Nanobody mutants against a Pseudomonas DUF3828 domain-containing protein

The target was a DUF3828 domain-containing protein from Pseudomonas, with the sequence: MRLHKKVYQALCLSALGLVLLGCSDKASTPQATVKQLADWYLKNGFKEGYSALFNIDDAKPLFDPAIIRLLGQAEAERDRQIKAHPEDKPPFVDNMFITGFQDRVDRYRITDTHQWGEIAHSQLAWSTLGDSTFNDTKVLLRKTPEGWRITDIIYDENHPAHRLTEALKIDR

Starting nanobody (numbered sequentially along the chain, like the target): EVQLVESGGGQVETGGSLRLSCQASGSLSSLLLVAWFRQRPGKEREFVATIDSGLGLTTYGSSVKGRFTISRDNAKSTVYLQMNSLKPEDTAVYYCYALGFKGKSWGQGTQVTVSS

Predicted structure:
């Protein structure tokens, strides 16, 4: 076990083809994409006191192109409403897009990942500072040539929008 | 609990077509996704196609891409699998699968047999 791990590390440093395959395999799992989303959100989701949508540009590569387009449409509508109605609360500024709830989170866990060929879903659970309970989301993914990409985030069924792709719709 | 009932299986010659239907006991919009899987003789169950309830995104397994088409009819609570250019390798029991908020459901399966 320990000896096998040391040999693997040495092969990773000295074996060009094997190192590339090993690193590519780790980067190409559904769990890796979900982890990158969660790490990004902990760092950037509440930056500058605004919703994750204001900071989403760095996370866009984690999403399916259809979701990236939907995010861009939501950003454009937010900016239009800010310009047109500066005294009103703009749309898409609530911090519910990634976690499904408003509170700041400080921890997550990834559980119960299921993969079937080119599709997957994974449980991503969040907790707030000082709270022992976790709130679950379900992340849907599909494999693309660029790696695993997020196609939706499912909140619990009591959430008004239920899912990211509904929460980002304009005029709905 | 969502119940799923598959239909449309049968025997067809190589190069032929079949359309499978999966009728759900509830609204398709209350599900997260609906998928088709198959189990070929002596093989593990494998992914065939899926359609999600969000943007209606479809994904296909590599062995069926370009030949099979998944679609849905929300009014009939039914998901279809149009299978064209069938090969003997497509002989399998085809299962409908639905992922909901509270759990997963499988249908009982429908046999597709493609003769040489």
């Amino acid at each position: 076990m320990r000896l096998h791990k040391k040999v693997y590390q040495a092969l990773c440093l000295s074996a060009l083809g094997l190192v590339l395959l090993g690193c590519s395999d780790k980067a190409s799992t559904p769990q890796a994409t979900v982890k990158q989303l969660a790490d990004w959100y902990l760092k950037n989701g509440f930056k500058e006191g605004y919703s994750a949508l204001f900071n989403i540009d760095d996370a866009k590569p984690l999403f399916d192109p259809a979701i990236i387009r939907l995010l861009g449409q939501a950003e454009a509508e937010r900016d239009r409403q800010i310009k047109a109605h500066p005294e009103d609360k703009p749309p898409f500024v609530d911090n519910m897009f990634i976690t499904g709830f408003q509170d700041r989170v400080d921890r997550y866990r990834i559980t119960d990942t299921h993969q079937w060929g080119e599709i997957a879903h994974s449980q991503l659970a969040w907790s707030t500072l000082g709270d022992s309970t976790f709130n679950d989301t379900k992340v849907l993914l599909r494999k693309t040539p660029e790696g695993w990409r997020i196609t939706d985030i499912i909140y619990d069924e009591n959430h008004p929008a239920h899912r990211l792709t509904e929460a980002l719709k304009i005029d709905r | 609990e969502v119940q799923l009932v598959e239909s449309g299986g049968g025997q067809v010659e190589t190069g032929g077509s079949l359309r499978l239907s999966c009728q759900a006991s509830g609204s398709l919009s209350s599900l997260l996704l609906v998928a088709w899987f198959r189990q070929r003789p002596g093989k593990e169950r494998e992914f065939v196609a899926t359609i999600d309830s969000g943007l209606g995104l479809t994904t296909y397994g590599s062995s069926v891409k370009g030949r099979f088409t998944i679609s849905r009819d929300n009014a009939k609570s039914t998901v279809y699998l149009q299978m064209n250019s069938l090969k003997p390798e497509d002989t399998a029991v085809y299962y409908c699968y639905a992922l909901g908020f509270k759990g997963k459901s499988w249908g009982q399966g429908t046999q597709v047999t493609v003769s040489s």

All structures and outcomes here were computed, and none was tested by experiment.

1. The first mutant carried S53T in the binder's CDR2, where Ser53 had only grazed Arg163 in a target loop. Predicted binding after S53T was stronger. Thr53 hydrogen-bonded to that arginine, perhaps because its branched side chain held the hydroxyl in place, although binder Phe101 lost contact with target Glu157. This mutant became the parent sequence, on which further mutations were made.

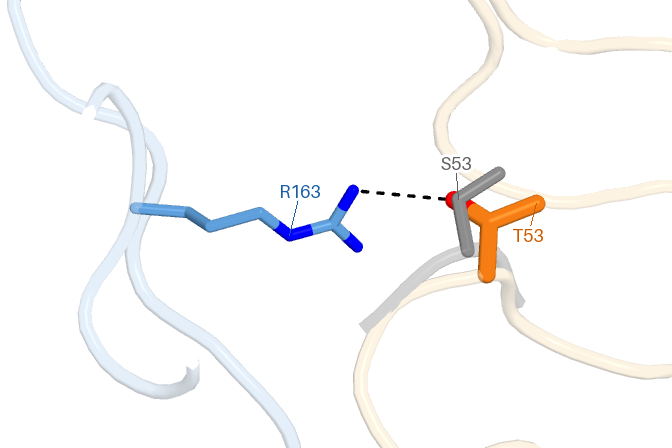
S53T beside target Arg163, with the old side chain in gray, the new one in orange and target residues in blue. Dashes in these pictures mark polar contacts in a single prediction; the text goes by what most predictions agree on, which may be fewer bonds.

2. L31P in CDR1 was paired with D52E in CDR2. Leu31 had lightly touched target Arg163, and Asp52 the target's strand residue Thr151. In this variant, the binder's modelled hold on the target was stronger. Pro31 remained marginal, while Glu52 lay against Thr151 and hydrogen-bonded to it. Glutamate's extra reach was a plausible cause, though it was not tested alone. Both mutations were kept.

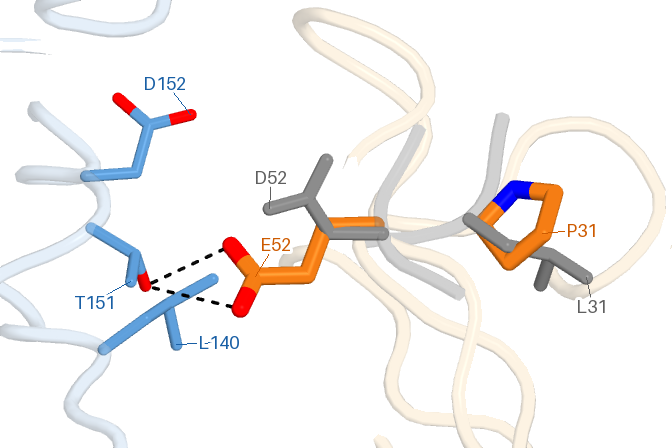
D52E and L31P, with target Leu140, Thr151 and Asp152.

3. K102R and K104D changed CDR3, where Lys102 had formed a salt bridge with target Glu157 and Lys104 a hydrogen bond with target His114. Computed against the parent sequence, the pair was positive for binding. Arg102 kept the salt bridge, and Asp104 had no lasting partner on the target. The contacts did not explain the gain, but both mutations were carried forward.

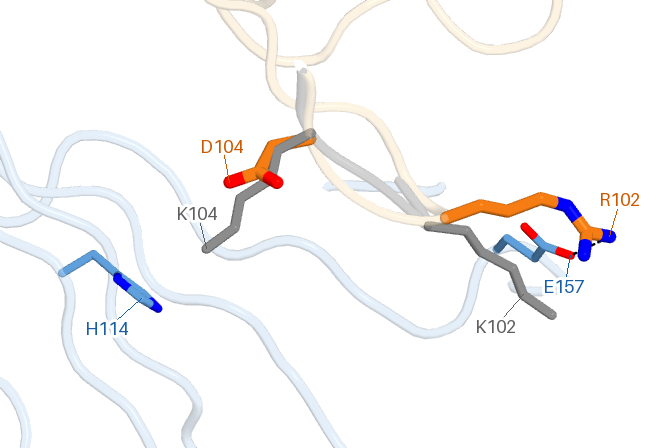
K102R and K104D, with target His114 and Glu157.

4. A35L and G54N enlarged small binder residues. Ala35 had made no stable target contact, and Gly54 had skimmed target Asp152, Arg163, Thr165 and Lys169. With these mutations, the binder was predicted to bind far worse. Leu35 brushed target Trp116, and Asn54 met Arg163 and hydrogen-bonded to Thr165. However, binder Leu32 and Glu52 lost their hydrogen bonds to target Arg163 and Thr151, suggesting that added bulk at either site had shifted the binder.

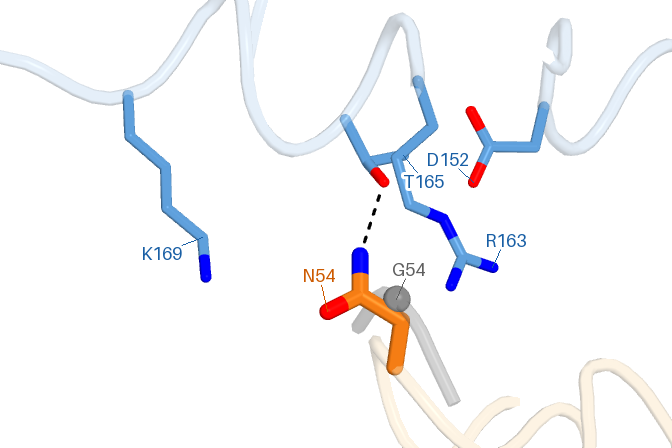
G54N among target Asp152, Arg163, Thr165 and Lys169.

5. P31L was combined with L55G. Pro31 had sat at the edge of target Arg163, while Leu55 in CDR2 had rested on the target's helical residues Ala66, Leu70 and Thr165. The pair was predicted to destabilize the complex. Leu31 gained a backbone hydrogen bond to Arg163, but Gly55 kept only a faint contact with Thr165. Uncovering this largely nonpolar patch probably cost more than the new bond returned.

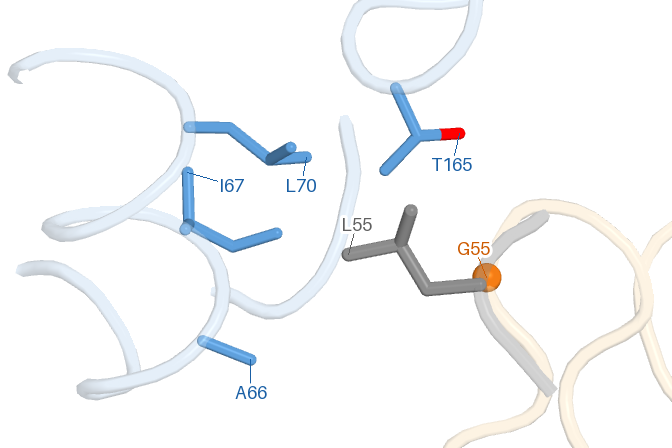
L55G, with target Ala66, Ile67, Leu70 and Thr165.

6. L55G was next made alone, removing the same leucine from target Ala66, Leu70 and Thr165. Predicted binding after L55G was weaker. Gly55 again only grazed Thr165, and no other contacts changed. This isolated the cost at position 55, most likely from lost hydrophobic contact and perhaps a more flexible loop.

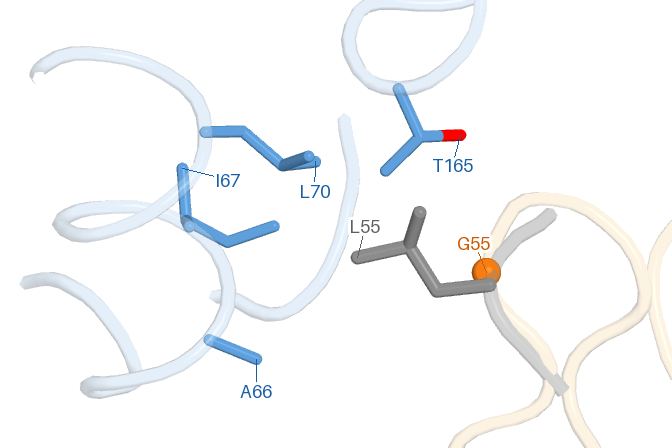
L55G alone, facing target Ala66, Ile67, Leu70 and Thr165.

7. P31L was paired with G100L in CDR3. Pro31 had skimmed target Arg163, and Gly100 had lacked a consistent target contact. In this variant, the binder's predicted hold was stronger. The leucines only brushed target Arg163 and Lys138, respectively, but binder Leu32 gained contact with Lys138 and binder Phe101 with target Asp136. Binder Leu55 left target Ala66. The benefit may have come indirectly through loop shape, and could not be assigned to either mutation. This became the parent sequence.

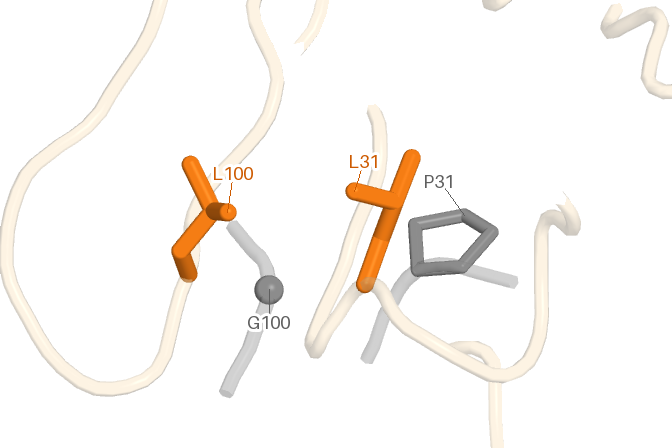
P31L and G100L, with no target residue near enough to be drawn.

8. E52P was combined with L100G. Glu52 had lain against target Leu140 and Thr151, hydrogen-bonding to the latter while close to the like-charged Asp152. Leu100 had just reached target Lys138. Computed against the parent sequence, the outcome was strongly negative for binding. The binder could not be placed reliably, so no new contacts could be read. Proline could not supply glutamate's hydrogen bond and may have distorted CDR2, while glycine may have loosened CDR3.

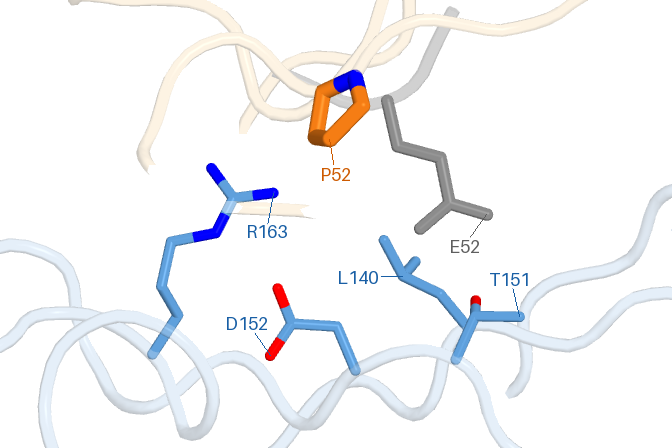
E52P, with target Leu140, Thr151, Asp152 and Arg163.

9. E52N and F101R replaced the binder's glutamate at target Thr151 and its broadly engaged CDR3 phenylalanine. Phe101 had covered target Asp136, Thr137, Lys138, Ile154, Asp156 and Glu157, with a backbone hydrogen bond to Lys138. With these mutations, the binder was expected to bind worse. Asn52 scarcely reached Thr151, and Arg101 retained only Glu157 while hydrogen-bonding to the backbone of target Tyr155. Despite the nearby acidic residues, arginine seemed a poor substitute for the ring, although the shorter Asn52 may also have been responsible.

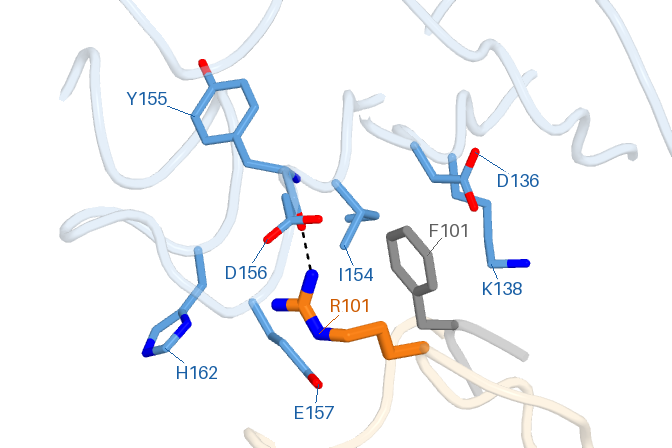
F101R, with target Asp136, Lys138, Ile154, Tyr155, Asp156, Glu157 and His162.

10. L55Y put an aromatic ring where the binder's leucine had contacted target Leu70 and Thr165. The mutation left the predicted stability of the complex about unchanged. Tyr55 covered the same residues. Together with the glycine result, this suggested that the patch needed a sizeable nonpolar surface but tolerated different shapes. The parent sequence kept Leu55.

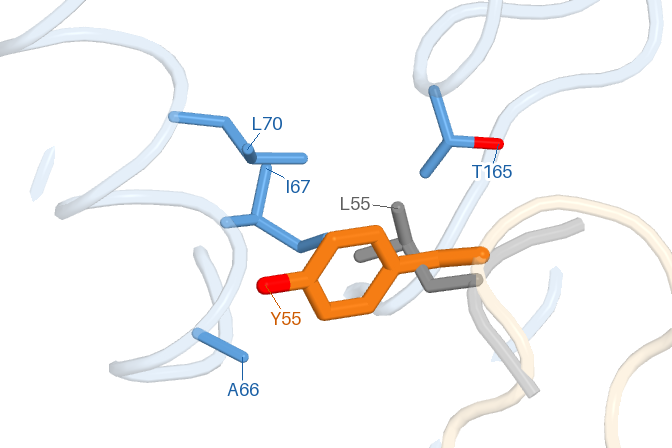
L55Y, with target Ala66, Ile67, Leu70 and Thr165.

11. L99S changed a CDR3 leucine that had leaned on the target's strand residue His121. Modelled binding after L99S was weaker. Ser99 contacted target Trp116 instead, and binder Leu32 and Leu33 moved against His121. Binder Leu32 lost its backbone hydrogen bond to target Arg163, and binder Phe47 left target Ile119. The small, polar serine apparently left a gap that was filled at the expense of other contacts.

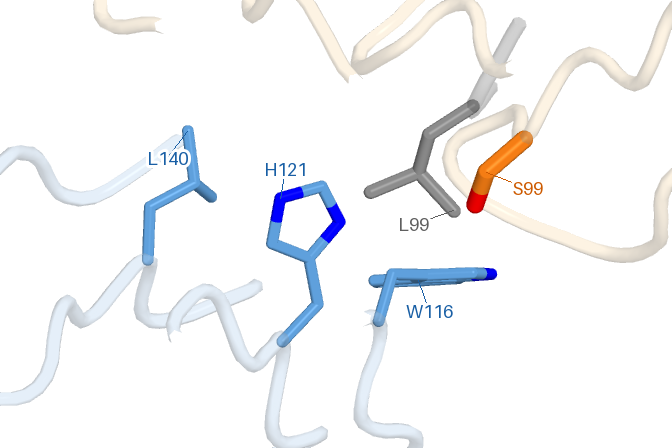
L99S, with target Trp116, His121 and Leu140.

12. L31W was paired with T50L. Leu31 had grazed target Arg163, and Thr50 in CDR2 had sat against target Ile119. In this variant, the binder's computed hold was much weaker. Trp31 remained peripheral, and Leu50 touched target Trp116 as well as Ile119, but binder Glu52 lost target Leu140 and Thr151. The larger residue at 50 may have pushed CDR2 off the strands, though an effect of Trp31 could not be excluded.

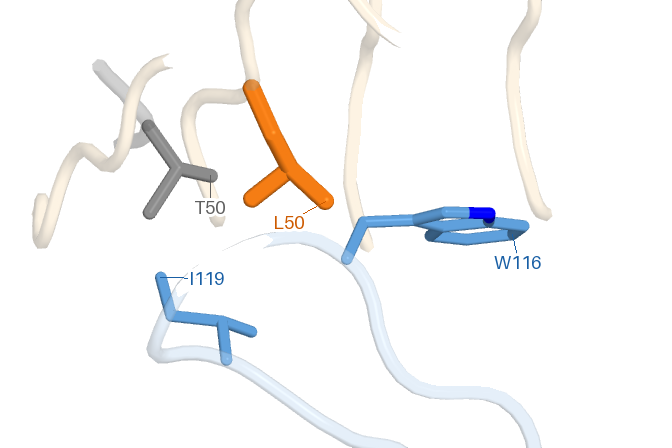
T50L beside target Trp116 and Ile119.

13. E52D and R102K restored starting residues. Glu52 had engaged target Leu140 and Thr151, and Arg102 had formed salt bridges with target Asp136 and Glu157. Computed against the parent sequence, the pair was negative for binding. Asp52 hardly reached Thr151, Lys102 bridged only to Glu157, and binder Phe101 lost its backbone hydrogen bond to target Lys138. As both charges were preserved, side-chain reach and shape probably mattered at one or both sites.

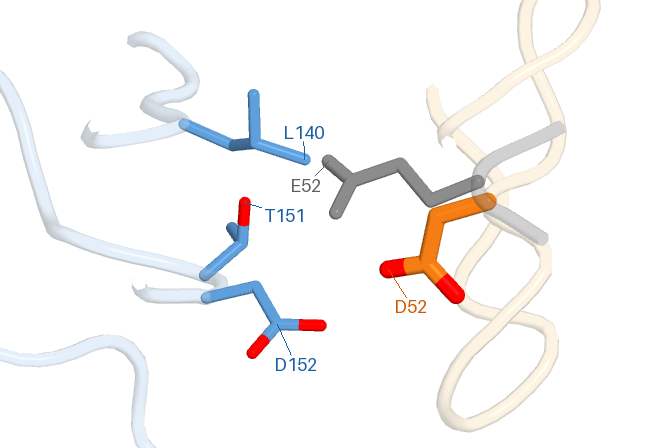
E52D, with target Leu140, Thr151 and Asp152.

14. S29D in CDR1 was combined with Y97F in CDR3. Ser29 had lightly touched target Pro160 and Arg163, and Tyr97 target Trp116 and His121. With these mutations, the binder was predicted to bind about equally well. Asp29 only skimmed Pro160, and Phe97 settled against Trp116, while binder Glu52 lost target Leu140. These modest changes may have offset each other, and neither mutation was kept.

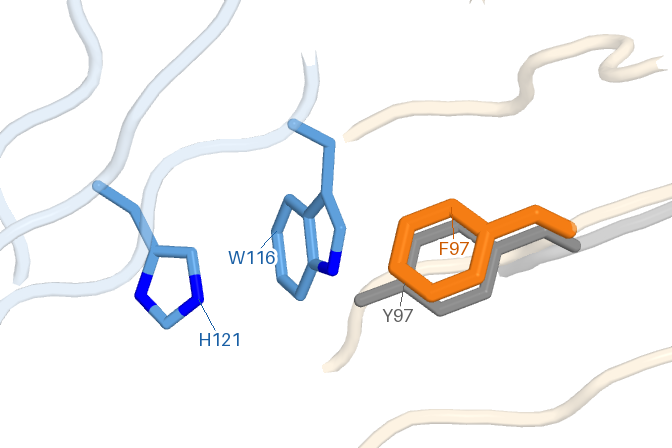
Y97F beside target Trp116 and His121.

15. L32W and L100Y introduced large aromatic residues. Leu32 in CDR1 had contacted target Lys138 and Ile154, with a backbone hydrogen bond to Arg163, and Leu100 had brushed Lys138. The pair was predicted to destabilize the complex severely. Trp32 kept Ile154 and the hydrogen bond but lost Lys138, and Tyr100 found no stable partner. Binder Leu57 and Thr59 also stopped resting against target Arg142, suggesting that one or both rings disturbed the wider fit.

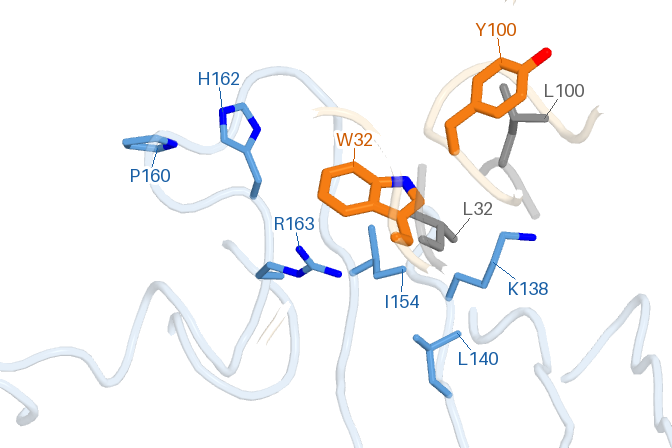
L32W and L100Y, with target Lys138, Leu140, Ile154, Pro160, His162 and Arg163.

16. S30T was paired with G54S. Ser30 in CDR1 had grazed target Pro160, and Gly54 had lain just within reach of target Asp152, Arg163 and Thr165. Predicted binding after these mutations was weaker. Thr30 had no persistent contact, while Ser54 met Arg163 and hydrogen-bonded to target Thr165, Glu166 and Lys169. Binder Glu52 gained a salt bridge with Arg163 but left Leu140 and Thr151 on the target. The new polar contacts apparently did not make up for that displacement.

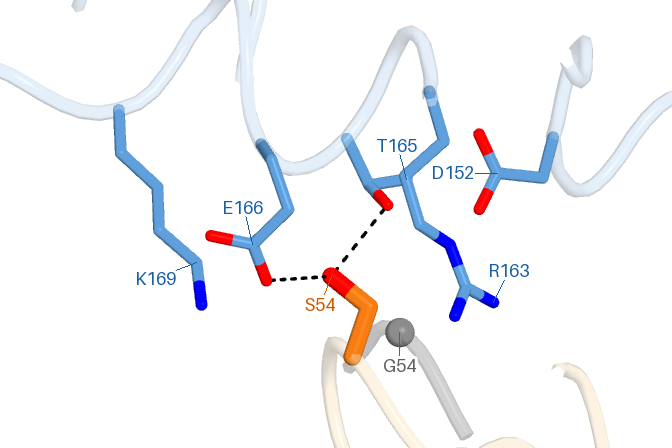
G54S among target Asp152, Arg163, Thr165, Glu166 and Lys169.

17. G54S was combined with L57F, also in CDR2. Gly54 had skimmed target Asp152, Arg163 and Thr165, and Leu57 had rested on target Arg142 and Thr151. In this variant, the binder's modelled hold was far weaker. Ser54 hydrogen-bonded to Asp152 and Thr165, but Phe57 kept only Arg142. Binder Glu52 lost Thr151, and binder Thr58 its backbone hydrogen bond to Arg142. Every mutant replacing Gly54 had broken the Glu52 bond to Thr151, hinting that a side chain there displaced the loop, although none changed Gly54 alone.

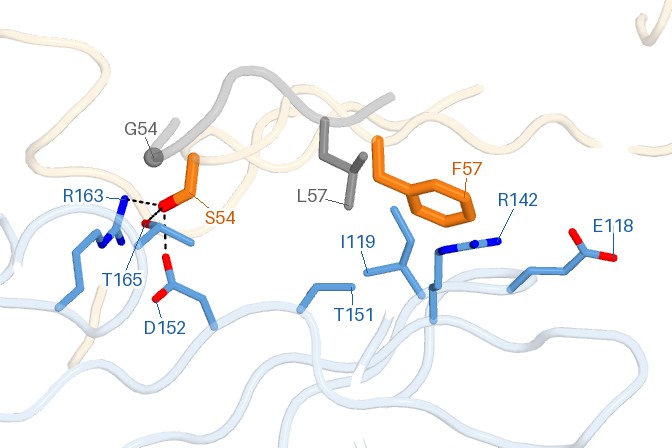
L57F and G54S, with target Glu118, Ile119, Arg142, Thr151, Asp152, Arg163 and Thr165.

The best design was mutant 7, which had a confidently modelled interface and was predicted to bind far better than the starting nanobody. It carried D52E, S53T, G100L, K102R and K104D, with position 31 back at leucine.

Final sequence: EVQLVESGGGQVETGGSLRLSCQASGSLSSLLLVAWFRQRPGKEREFVATIETGLGLTTYGSSVKGRFTISRDNAKSTVYLQMNSLKPEDTAVYYCYALLFRGDSWGQGTQVTVSS

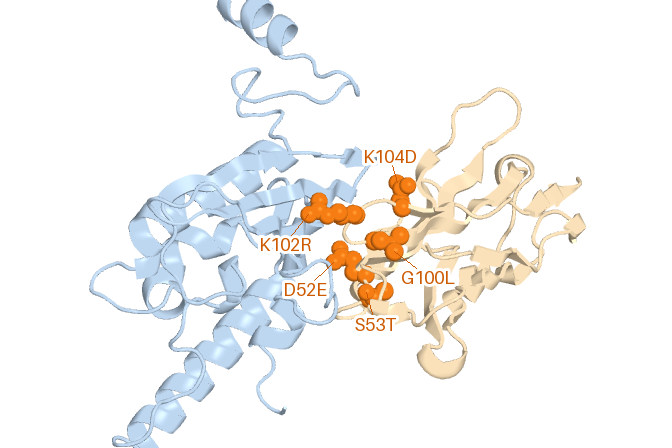
The final complex, with the target in pale blue, the binder in pale orange and side chains differing from the start as orange spheres.

Overall, the predictions favored a binder that covered the target's strands with closely fitting, mostly nonpolar side chains. Binder Phe37 met target Trp116, binder Phe47, Thr50 and Thr59 met Ile119, and binder Leu99 met His121. Binder Leu32 and the ring of Phe101 shared target Lys138 and Ile154, beside an arginine at binder position 102 that paired with the acidic Asp136 and Glu157 of the target.

In CDR2, the predictions favored glutamate at 52, long enough to bond to target Thr151, threonine at 53 for target Arg163, and leucine or tyrosine at 55 for target Leu70 and Thr165. Binder Leu57, Thr58 and Thr59 held target Arg142. The predictions disfavored small residues at 55 and 99. On the less direct evidence of paired mutations, they also disfavored shortening Glu52, replacing Gly54 or Phe101, and adding bulk at 32, 35, 50 or 57. New hydrogen bonds did not rescue mutants in which binder Glu52 lost its bond to target Thr151.